# Designing a nanobody against a UPF0175 family protein

The target is a bacterial UPF0175 family protein, or possibly one domain of it.

Target sequence: MLVQLQVPDDIAAKLAEKWTDLPRCALEALAVDAYREGVLTAYEVQRMLGLSSRWKTEEFLKRSGAELRYTESDLREDAATLRRALSR

Starting nanobody, numbered sequentially along the chain: QVQLQESGGGLVQAGDSLRLSCTTSGSTFDLALMGWFRQAPGEEREFGASISSSGGTLYADSVKGRFTISRDNAKNTVYLQMNSLKAEDTAVYYCAASLSALVSPNEGYDYWGQGTQVTVSS

Modelled complex:
């Protein structure tokens, strides 16, 4: 799904002085907030952001100030990922 | 864990060109921001250039027009092409990386290389 955002030009210009990838910044902010609210698991954050490993995803969440959780859902997803890697 | 290794430094003459490479290890291409910093002896580390995963670049005024940052995700490598080198470009050059694009180009990088020396003689 494509999500489109409109930002007033003067505000967008101020943001661009600091961050050269505003679409990515917005995607990261949404993912972190969704994780904090329990809407997304760490694995879903990994998929949303295209991060190459769970450890990078956990480092990302920690640096963004999110409290890490390890749920039964995370365990099942990690087990499924491992099985796919081993079956090749 | 992301490990960064710079290469390509050396001694050159003013006006010469030099290309630095930064090779990443582990899992690499999903780094949202990569950059080059430099530090002359006795000075603070200063920003040189950054490149986001979308290809957006930012340069310090002191190198704009002379340096070009690029990335080759197939080779897990970020390059700094340095043209028209000057004596004041003499420094140790550091590669840095972040998992987040919400980092200021001048600060907040998560991973750093060990540095490569560039010396520009007049």
């Amino acid at each position: 799904m494509l999500v489109q955002l409109q930002v007033p030009d003067d505000i967008a210009a101020k943001l661009a002085e600091k961050w050269t990838d505003l679409p990515r910044c917005a995607l990261e902010a949404l993912a972190v907030d969704a994780y904090r609210e329990g809407v997304l698991t760490a694995y879903e954050v990994q998929r949303m952001l295209g991060l190459s490993s769970r450890w990078k995803t956990e480092e990302f969440l920690k640096r963004s100030g999110a409290e890490l959780r390890y749920t039964e859902s995370d365990l099942r997803e990690d087990a499924a990922t491992l099985r796919r890697a081993l079956s090749r | 864990q992301v490990q960064l290794q710079e290469s390509g430094g050396g001694l050159v003459q003013a006006g010469d060109s030099l290309r630095l490479s930064c090779t990443t290890s582990g899992s690499t291409f999903d780094l949202a921001l990569m950059g080059w910093f430099r530090q002359a002896p006795g000075e603070e580390r200063e920003f040189g250039a950054s490149i986001s995963s979308s290809g957006g670049t930012l340069y310090a005024d002191s190198v704009k027009g002379r340096f070009t940052i690029s990335r080759d995700n197939a080779k897990n490598t970020v390059y700094l092409q340095m043209n028209s080198l000057k004596a004041e470009d003499t420094a140790v050059y550091y590669c840095a990386a972040s998992l987040s694009a919400l980092v200021s180009p001048n600060e907040g990088y998560d991973y750093w290389g060990q540095g490569t020396q560039v010396t520009v003689s007049s």

Nothing here rests on measurement; every structure and every effect on binding is predicted.

## CDR2, CDR3 and the target's W19 loop

The predicted outcome of V103I, in the binder's CDR3, is no real change in binding. Valine only brushes the target's K18, W19 and R63, and isoleucine still only brushes the last two. Elsewhere, contacts form with the target's T20 and D21 and lapse at its L51 and K56, perhaps an even trade. The starting design remains the incumbent.

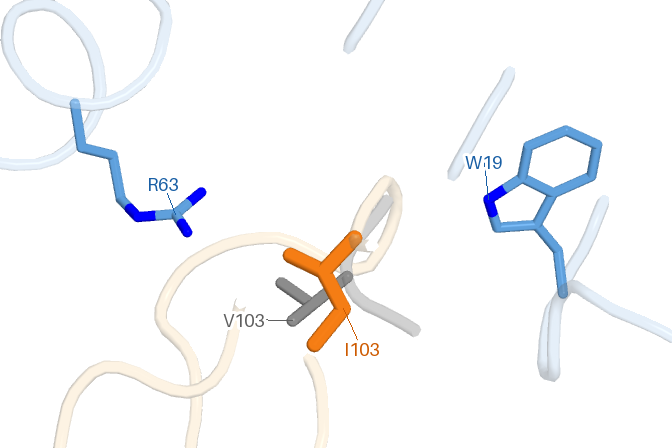
V103I beside target W19 and R63, with the old side chain in gray, the new one in orange and target residues in blue. Here and below, any dashes link polar atoms that lie close in one sampled model; the discussion ignores those that don't recur across predictions.

Together, I51V, G56S and S104R improve predicted binding. In CDR2, V51 comes within reach of the target's T20, and S56 packs against its D21 where glycine only grazed T20. In CDR3, R104 gives up serine's contact with target K18. Binder S50 and S52 gain hydrogen bonds to T20 and D21, but they also did so with V103I, without benefit. No single replacement can take the credit, and all three pass into the new incumbent.

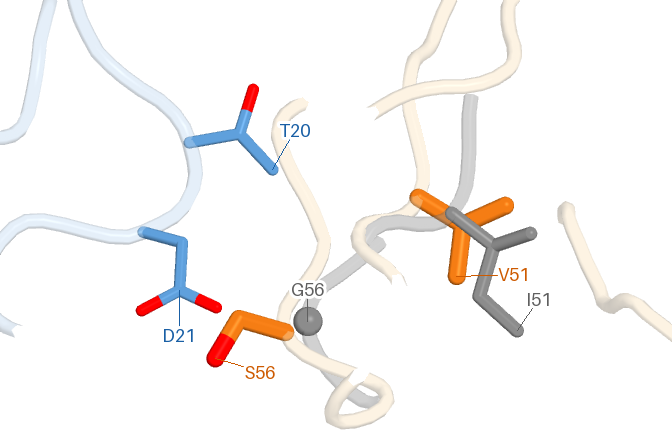
G56S and I51V with target T20 and D21.

In the modelled complex, the variant with F29S, L58N and L102M binds about as favorably as the incumbent. S29, in CDR1, loses phenylalanine's faint contact with target G50 and S52. N58, in CDR2, keeps the target's T20 but releases E17. M102, in CDR3, stays on target C25 and trades A29 for W19. A tie can conceal opposing effects; the incumbent stays.

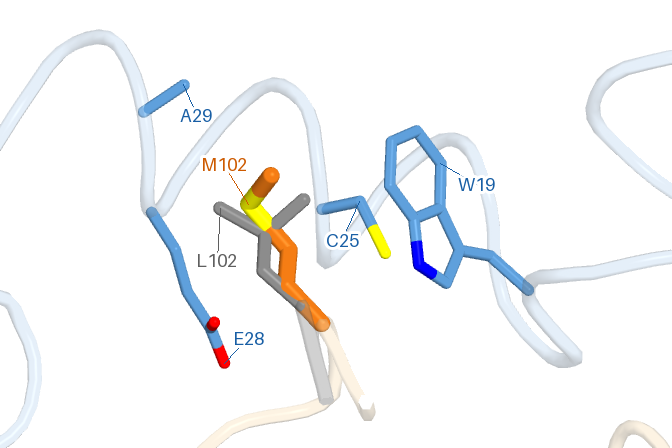
L102M with target W19, C25, E28 and A29.

## The target's helices and the loops beside them

I'd call the pair S50L and L99H a heavy loser for predicted binding. In the incumbent, binder S50 hydrogen-bonds to the target's T20, and L99, in CDR3, rests on its E59. Leucine has no hydroxyl to offer, and histidine is more polar than the leucine it replaces. The variant cannot be placed reliably on the target, so these remain only possible causes. Both replacements are dropped.

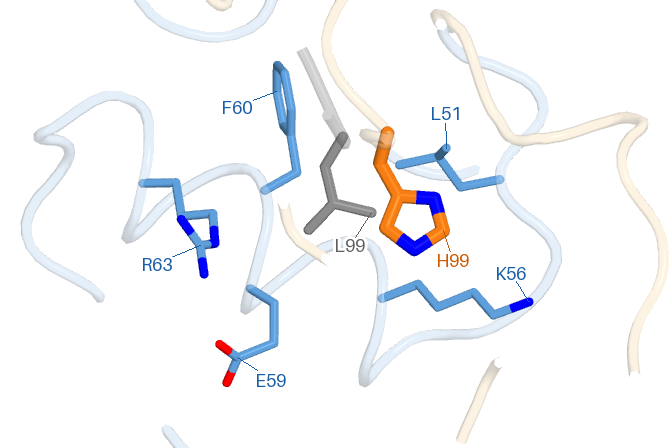
L99H with target K56, E59, F60 and R63.

Where S100D, A101T and G108S are made in CDR3, predicted affinity falls steeply. The incumbent's S100 hydrogen-bonds to target E28 and R63, while the backbones of A101 and G108 bond to E28 and R63, respectively. Aspartate would put a negative charge beside E28, and the other replacements add bulk where the main chain approaches the target. With no trustworthy model of the complex, the cause stays uncertain. None is kept.

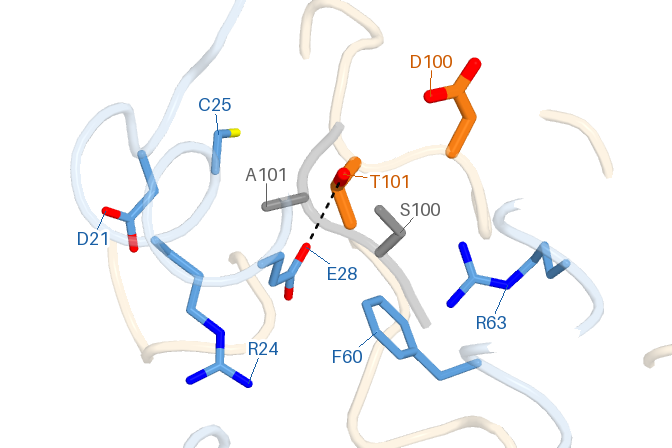
A101T and S100D with target R24, C25, E28, F60 and R63.

The computed outcome of D30Q with S50N is a loss of binding. Binder D30, in CDR1, hydrogen-bonds to both the backbone and side chain of the target's S52 and packs against K56. The longer, neutral glutamine makes no lasting contact. N50 preserves the hydrogen bond to target T20 and adds packing, so position 30 is the likelier culprit. The incumbent stands.

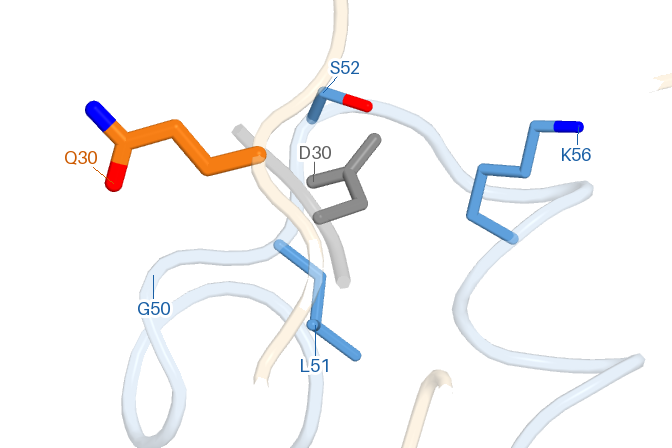
D30Q with target G50, L51, S52 and K56.

What F29S alone does to predicted binding is improve it. Phenylalanine barely reaches the target's G50 and S52, and serine makes no steady contact, so the contacts do not explain the gain. The result does suggest that L58N and L102M, taken together, cancelled this benefit earlier. F29S joins the incumbent.

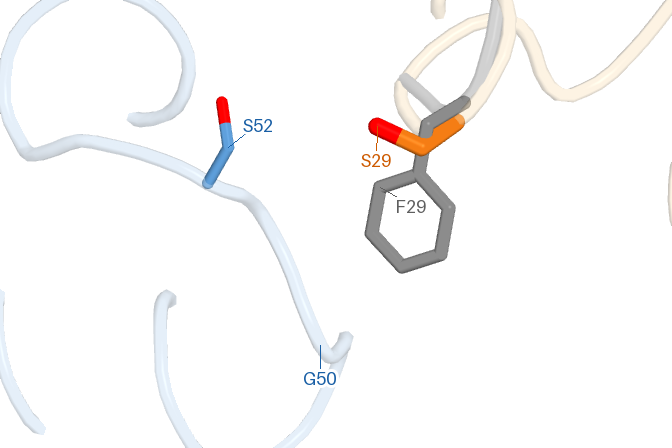
F29S with target G50 and S52.

## CDR3 around the target's R63 and E28

In the modelled complex, the variant with L99H, R104F and D110W binds far less favorably than the incumbent. H99 lies against target K56 instead of E59. F104 keeps the contact that R104 now makes with target W19 and adds K18. W110 loses aspartate's salt bridge to target R63 and finds no other partner. That lost charge pair is a plausible cause, though L99H has now appeared in two poor designs. All three are discarded.

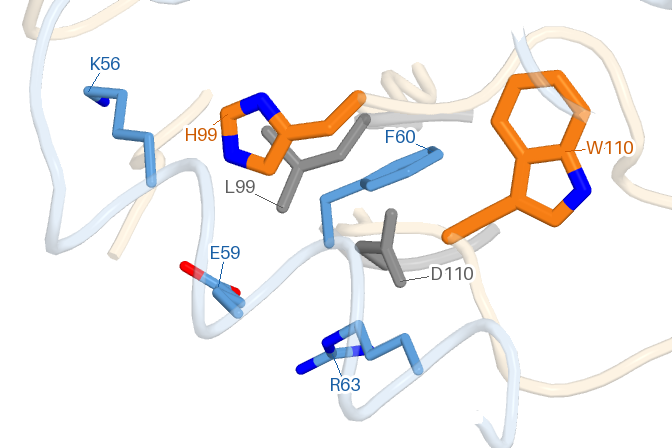
L99H and D110W with target K56, E59, F60 and R63.

I'd call L33I with D110L a loser for predicted binding. In CDR1, I33 packs on the target's T20 just as leucine did. L110 touches target E59 and R63 but cannot form the salt bridge, and binder S100 again stops packing on R63. Both replacements of D110 thus suggest that its negative charge matters. The incumbent is unchanged.

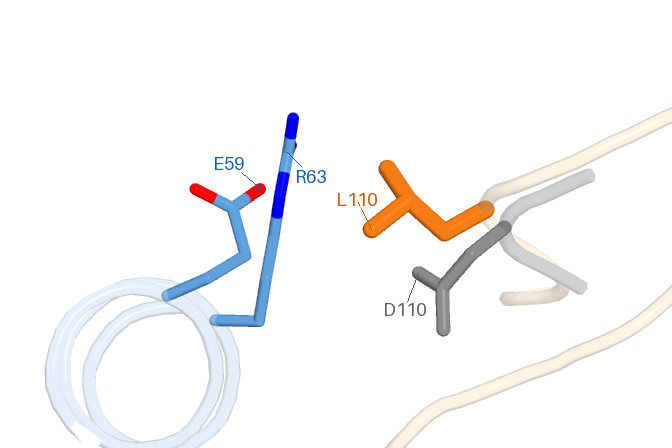
D110L with target E59 and R63.

Where S100N and A101T are made, modelled affinity drops sharply. N100 stays on the target's F60 but abandons E28 and R63, hydrogen-bonding to S64 instead. T101 keeps alanine's contacts with target R24 and E28, adds packing on C25 and makes a further hydrogen bond to E28. Meanwhile, binder G108 loses its backbone bond to R63. The larger side chains seem to disturb the loop's fit, and new hydrogen bonds do not compensate. Neither is retained.

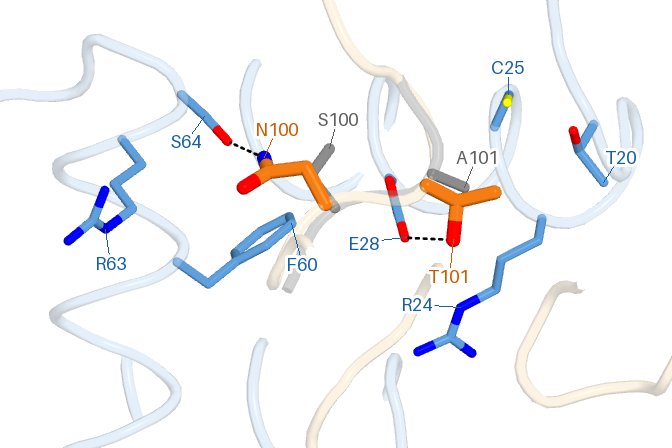
A101T and S100N with target R24, C25, E28, F60, R63 and S64.

The predicted outcome of L58Y, S98W and P105Y is a large loss of binding. In the incumbent, L58 packs on target E17 and T20, S98 grazes R63, and P105 rests on K18. Three large aromatic side chains may crowd these sites, but no dependable binding arrangement emerges to show it. The incumbent stays.

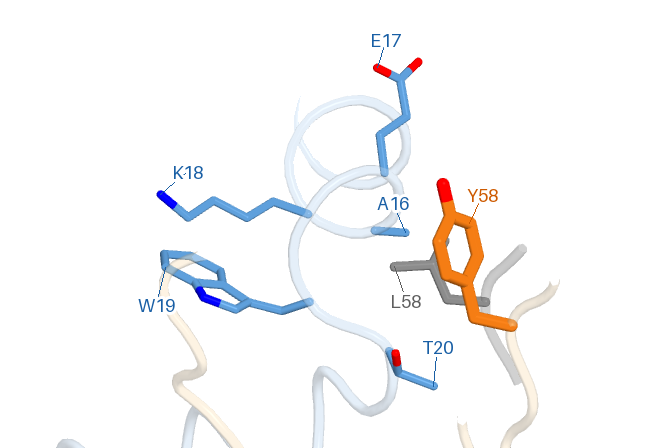
L58Y with target A16, E17, K18, W19 and T20.

What L99V with Y111F does to computed binding is reduce it greatly. V99 packs on the target's F60 and R63 instead of E59. At the end of CDR3, Y111 hydrogen-bonds to target K56 and E59, whereas phenylalanine, lacking only the hydroxyl, loses contact altogether. That hydroxyl probably matters, although its effect cannot be separated from the shortening of L99. Both replacements are set aside.

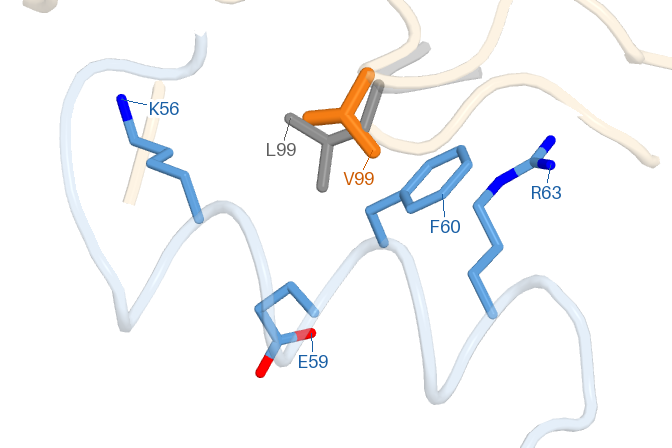
L99V with target K56, E59, F60 and R63.

## The target's E17 to D21 segment

In the modelled complex, the variant with L58N, V103L and R104S binds less favorably than the incumbent. N58 exchanges packing on target E17 for a hydrogen bond to its backbone. L103, like valine, only skims target W19 and R63, and S104 retains just a trace of arginine's contact with W19. Reduced packing along this segment may explain the loss. None is carried forward.

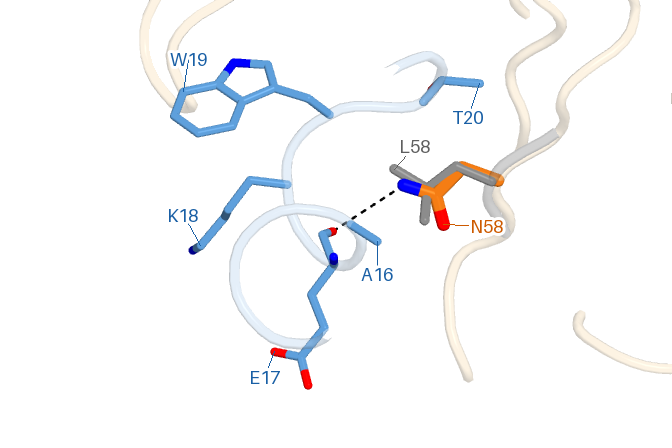
L58N with target A16, E17, K18, W19 and T20.

I'd call V103T with P105G a winner for predicted binding. T103 makes a backbone hydrogen bond to the target's W19, which valine hardly touched. G105 replaces proline's packing on target K18 with another backbone hydrogen bond, and binder S98 gains a hydrogen bond to R63. Removing the proline ring frees an amide hydrogen and loosens the chain, which may let CDR3 settle against the target. The credit belongs to the pair, and both enter the incumbent.

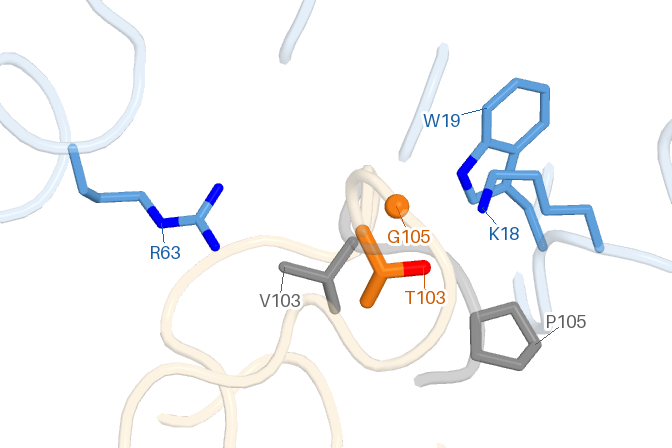
V103T and P105G with target K18, W19 and R63.

Where S56T, L58V and G105L are made, predicted affinity declines. T56 keeps target D21 but loses T20, and the shorter V58 keeps T20 but loses E17. L105 bonds backbone to backbone with target K18 and packs on K18 and T20, while binder S100 loses its hydrogen bond to R63. The added contacts apparently do not repay the lost ones. The incumbent holds.

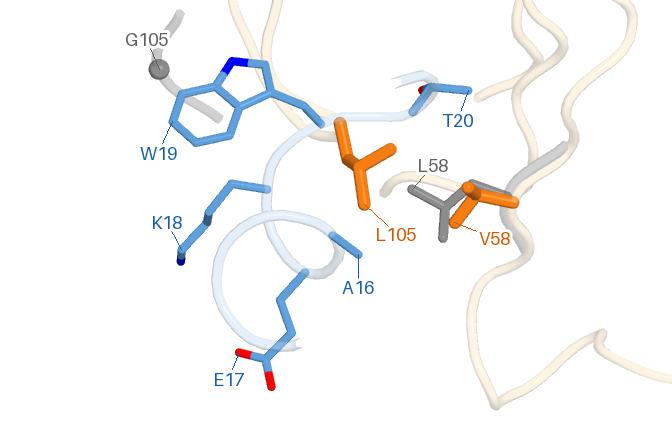
G105L and L58V with target A16, E17, K18, W19 and T20, the old binder overlaid on the new pose.

## Contacts with the target's F60, W19 and S52

The predicted outcome of L99F is a large loss of binding. Leucine packs on the target's E59 and F60, whereas phenylalanine only grazes E28 and F60. Its neighbors S98 and S100 both lose their hydrogen bonds to target R63. With the poor designs containing histidine and valine here, this suggests that the site suits leucine's particular shape. L99 stays.

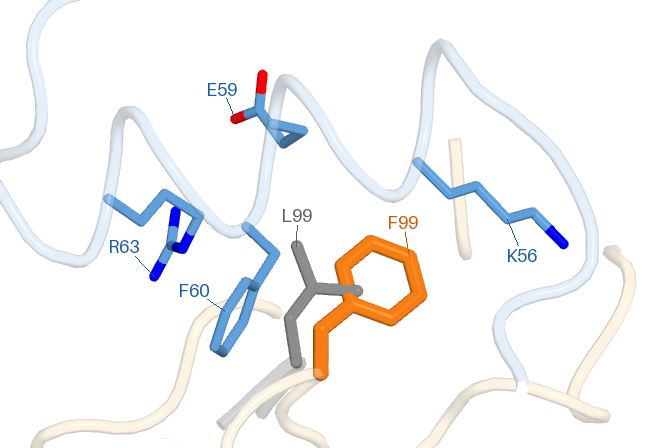
L99F with target K56, E59, F60 and R63.

What T103W does to modelled binding is reduce it severely. Tryptophan packs on the target's K18 and W19, but the backbone hydrogen bond to W19 disappears, as do the bonds from binder S98 and S100 to target R63. Isoleucine was tolerated here in the starting design, but the much larger ring probably displaces the loop. T103 is retained.

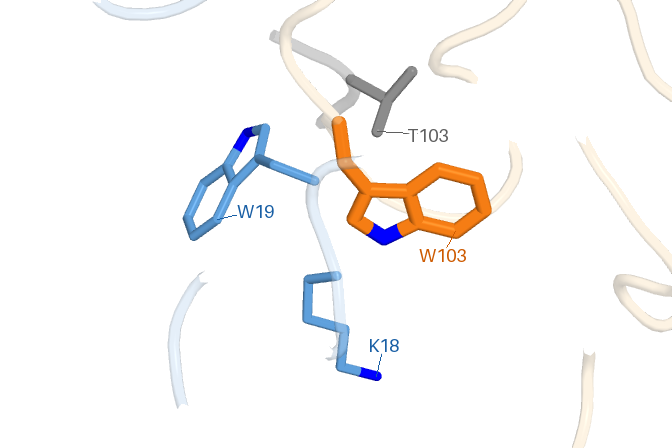
T103W with target K18 and W19.

In the predictions, the variant with D30L and L58F binds far less favorably than the incumbent. Leucine cannot reproduce D30's side-chain hydrogen bonding to the target's S52, and phenylalanine may fit poorly where L58 meets target E17 and T20. No reliable complex is obtained, so neither explanation can be checked. Both replacements are dropped.

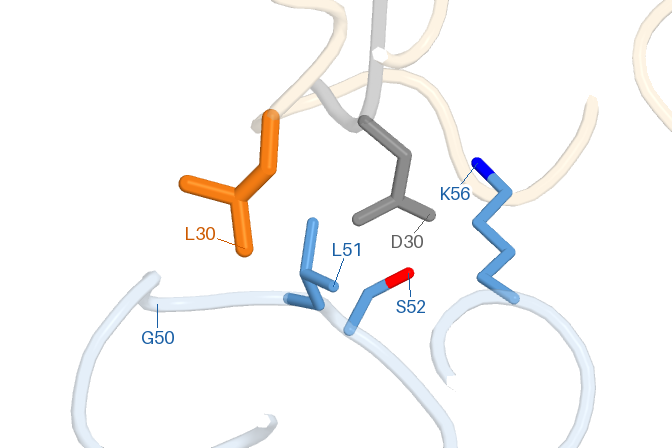
D30L with target G50, L51, S52 and K56.

## What this target asks of a binder

The best design carries F29S, I51V, G56S, V103T, S104R and P105G. It is predicted to bind far better than the starting nanobody, and its interface is modelled with confidence.

Final sequence: QVQLQESGGGLVQAGDSLRLSCTTSGSTSDLALMGWFRQAPGEEREFGASVSSSGSTLYADSVKGRFTISRDNAKNTVYLQMNSLKAEDTAVYYCAASLSALTRGNEGYDYWGQGTQVTVSS

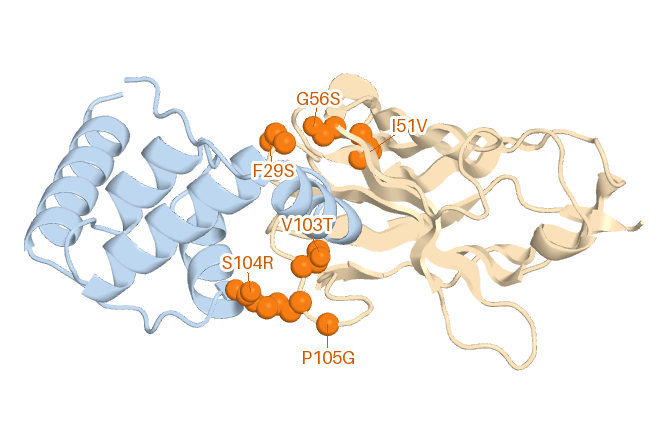
The whole final complex, with the target in pale blue, the binder in pale orange and the side chains that differ from the start as orange spheres.

The predictions favor a CDR3 that fits closely around the target's R63 and E28. The binder's small polar S98 and S100 and the backbone of G108 hydrogen-bond to R63, while the acidic D110 pairs with its charge. S100 and the backbone of the compact A101 hold E28. Position 99 favors leucine against target E59 and F60, and Y111 offers a hydroxyl to E59. Binder L102 packs on target W19, C25 and A29, and threonine at 103 with glycine at 105 supports backbone bonds to W19 and K18.

Outside CDR3, the predictions favor aspartate at binder position 30 for the target's S52, and serine over phenylalanine at 29. Serines at binder positions 50, 52, 54 and 56 meet target T20 and D21, flanked by leucines at 33 and 58.

The models argue most directly against large aromatic side chains at 99 and 103. Designs that enlarge S100 and A101, remove the charge of D30 or D110, or strip the hydroxyl from Y111 also fare poorly, though that evidence comes from combined replacements. Above all, avoid gaining local packing at the expense of the hydrogen bonds around the target's R63.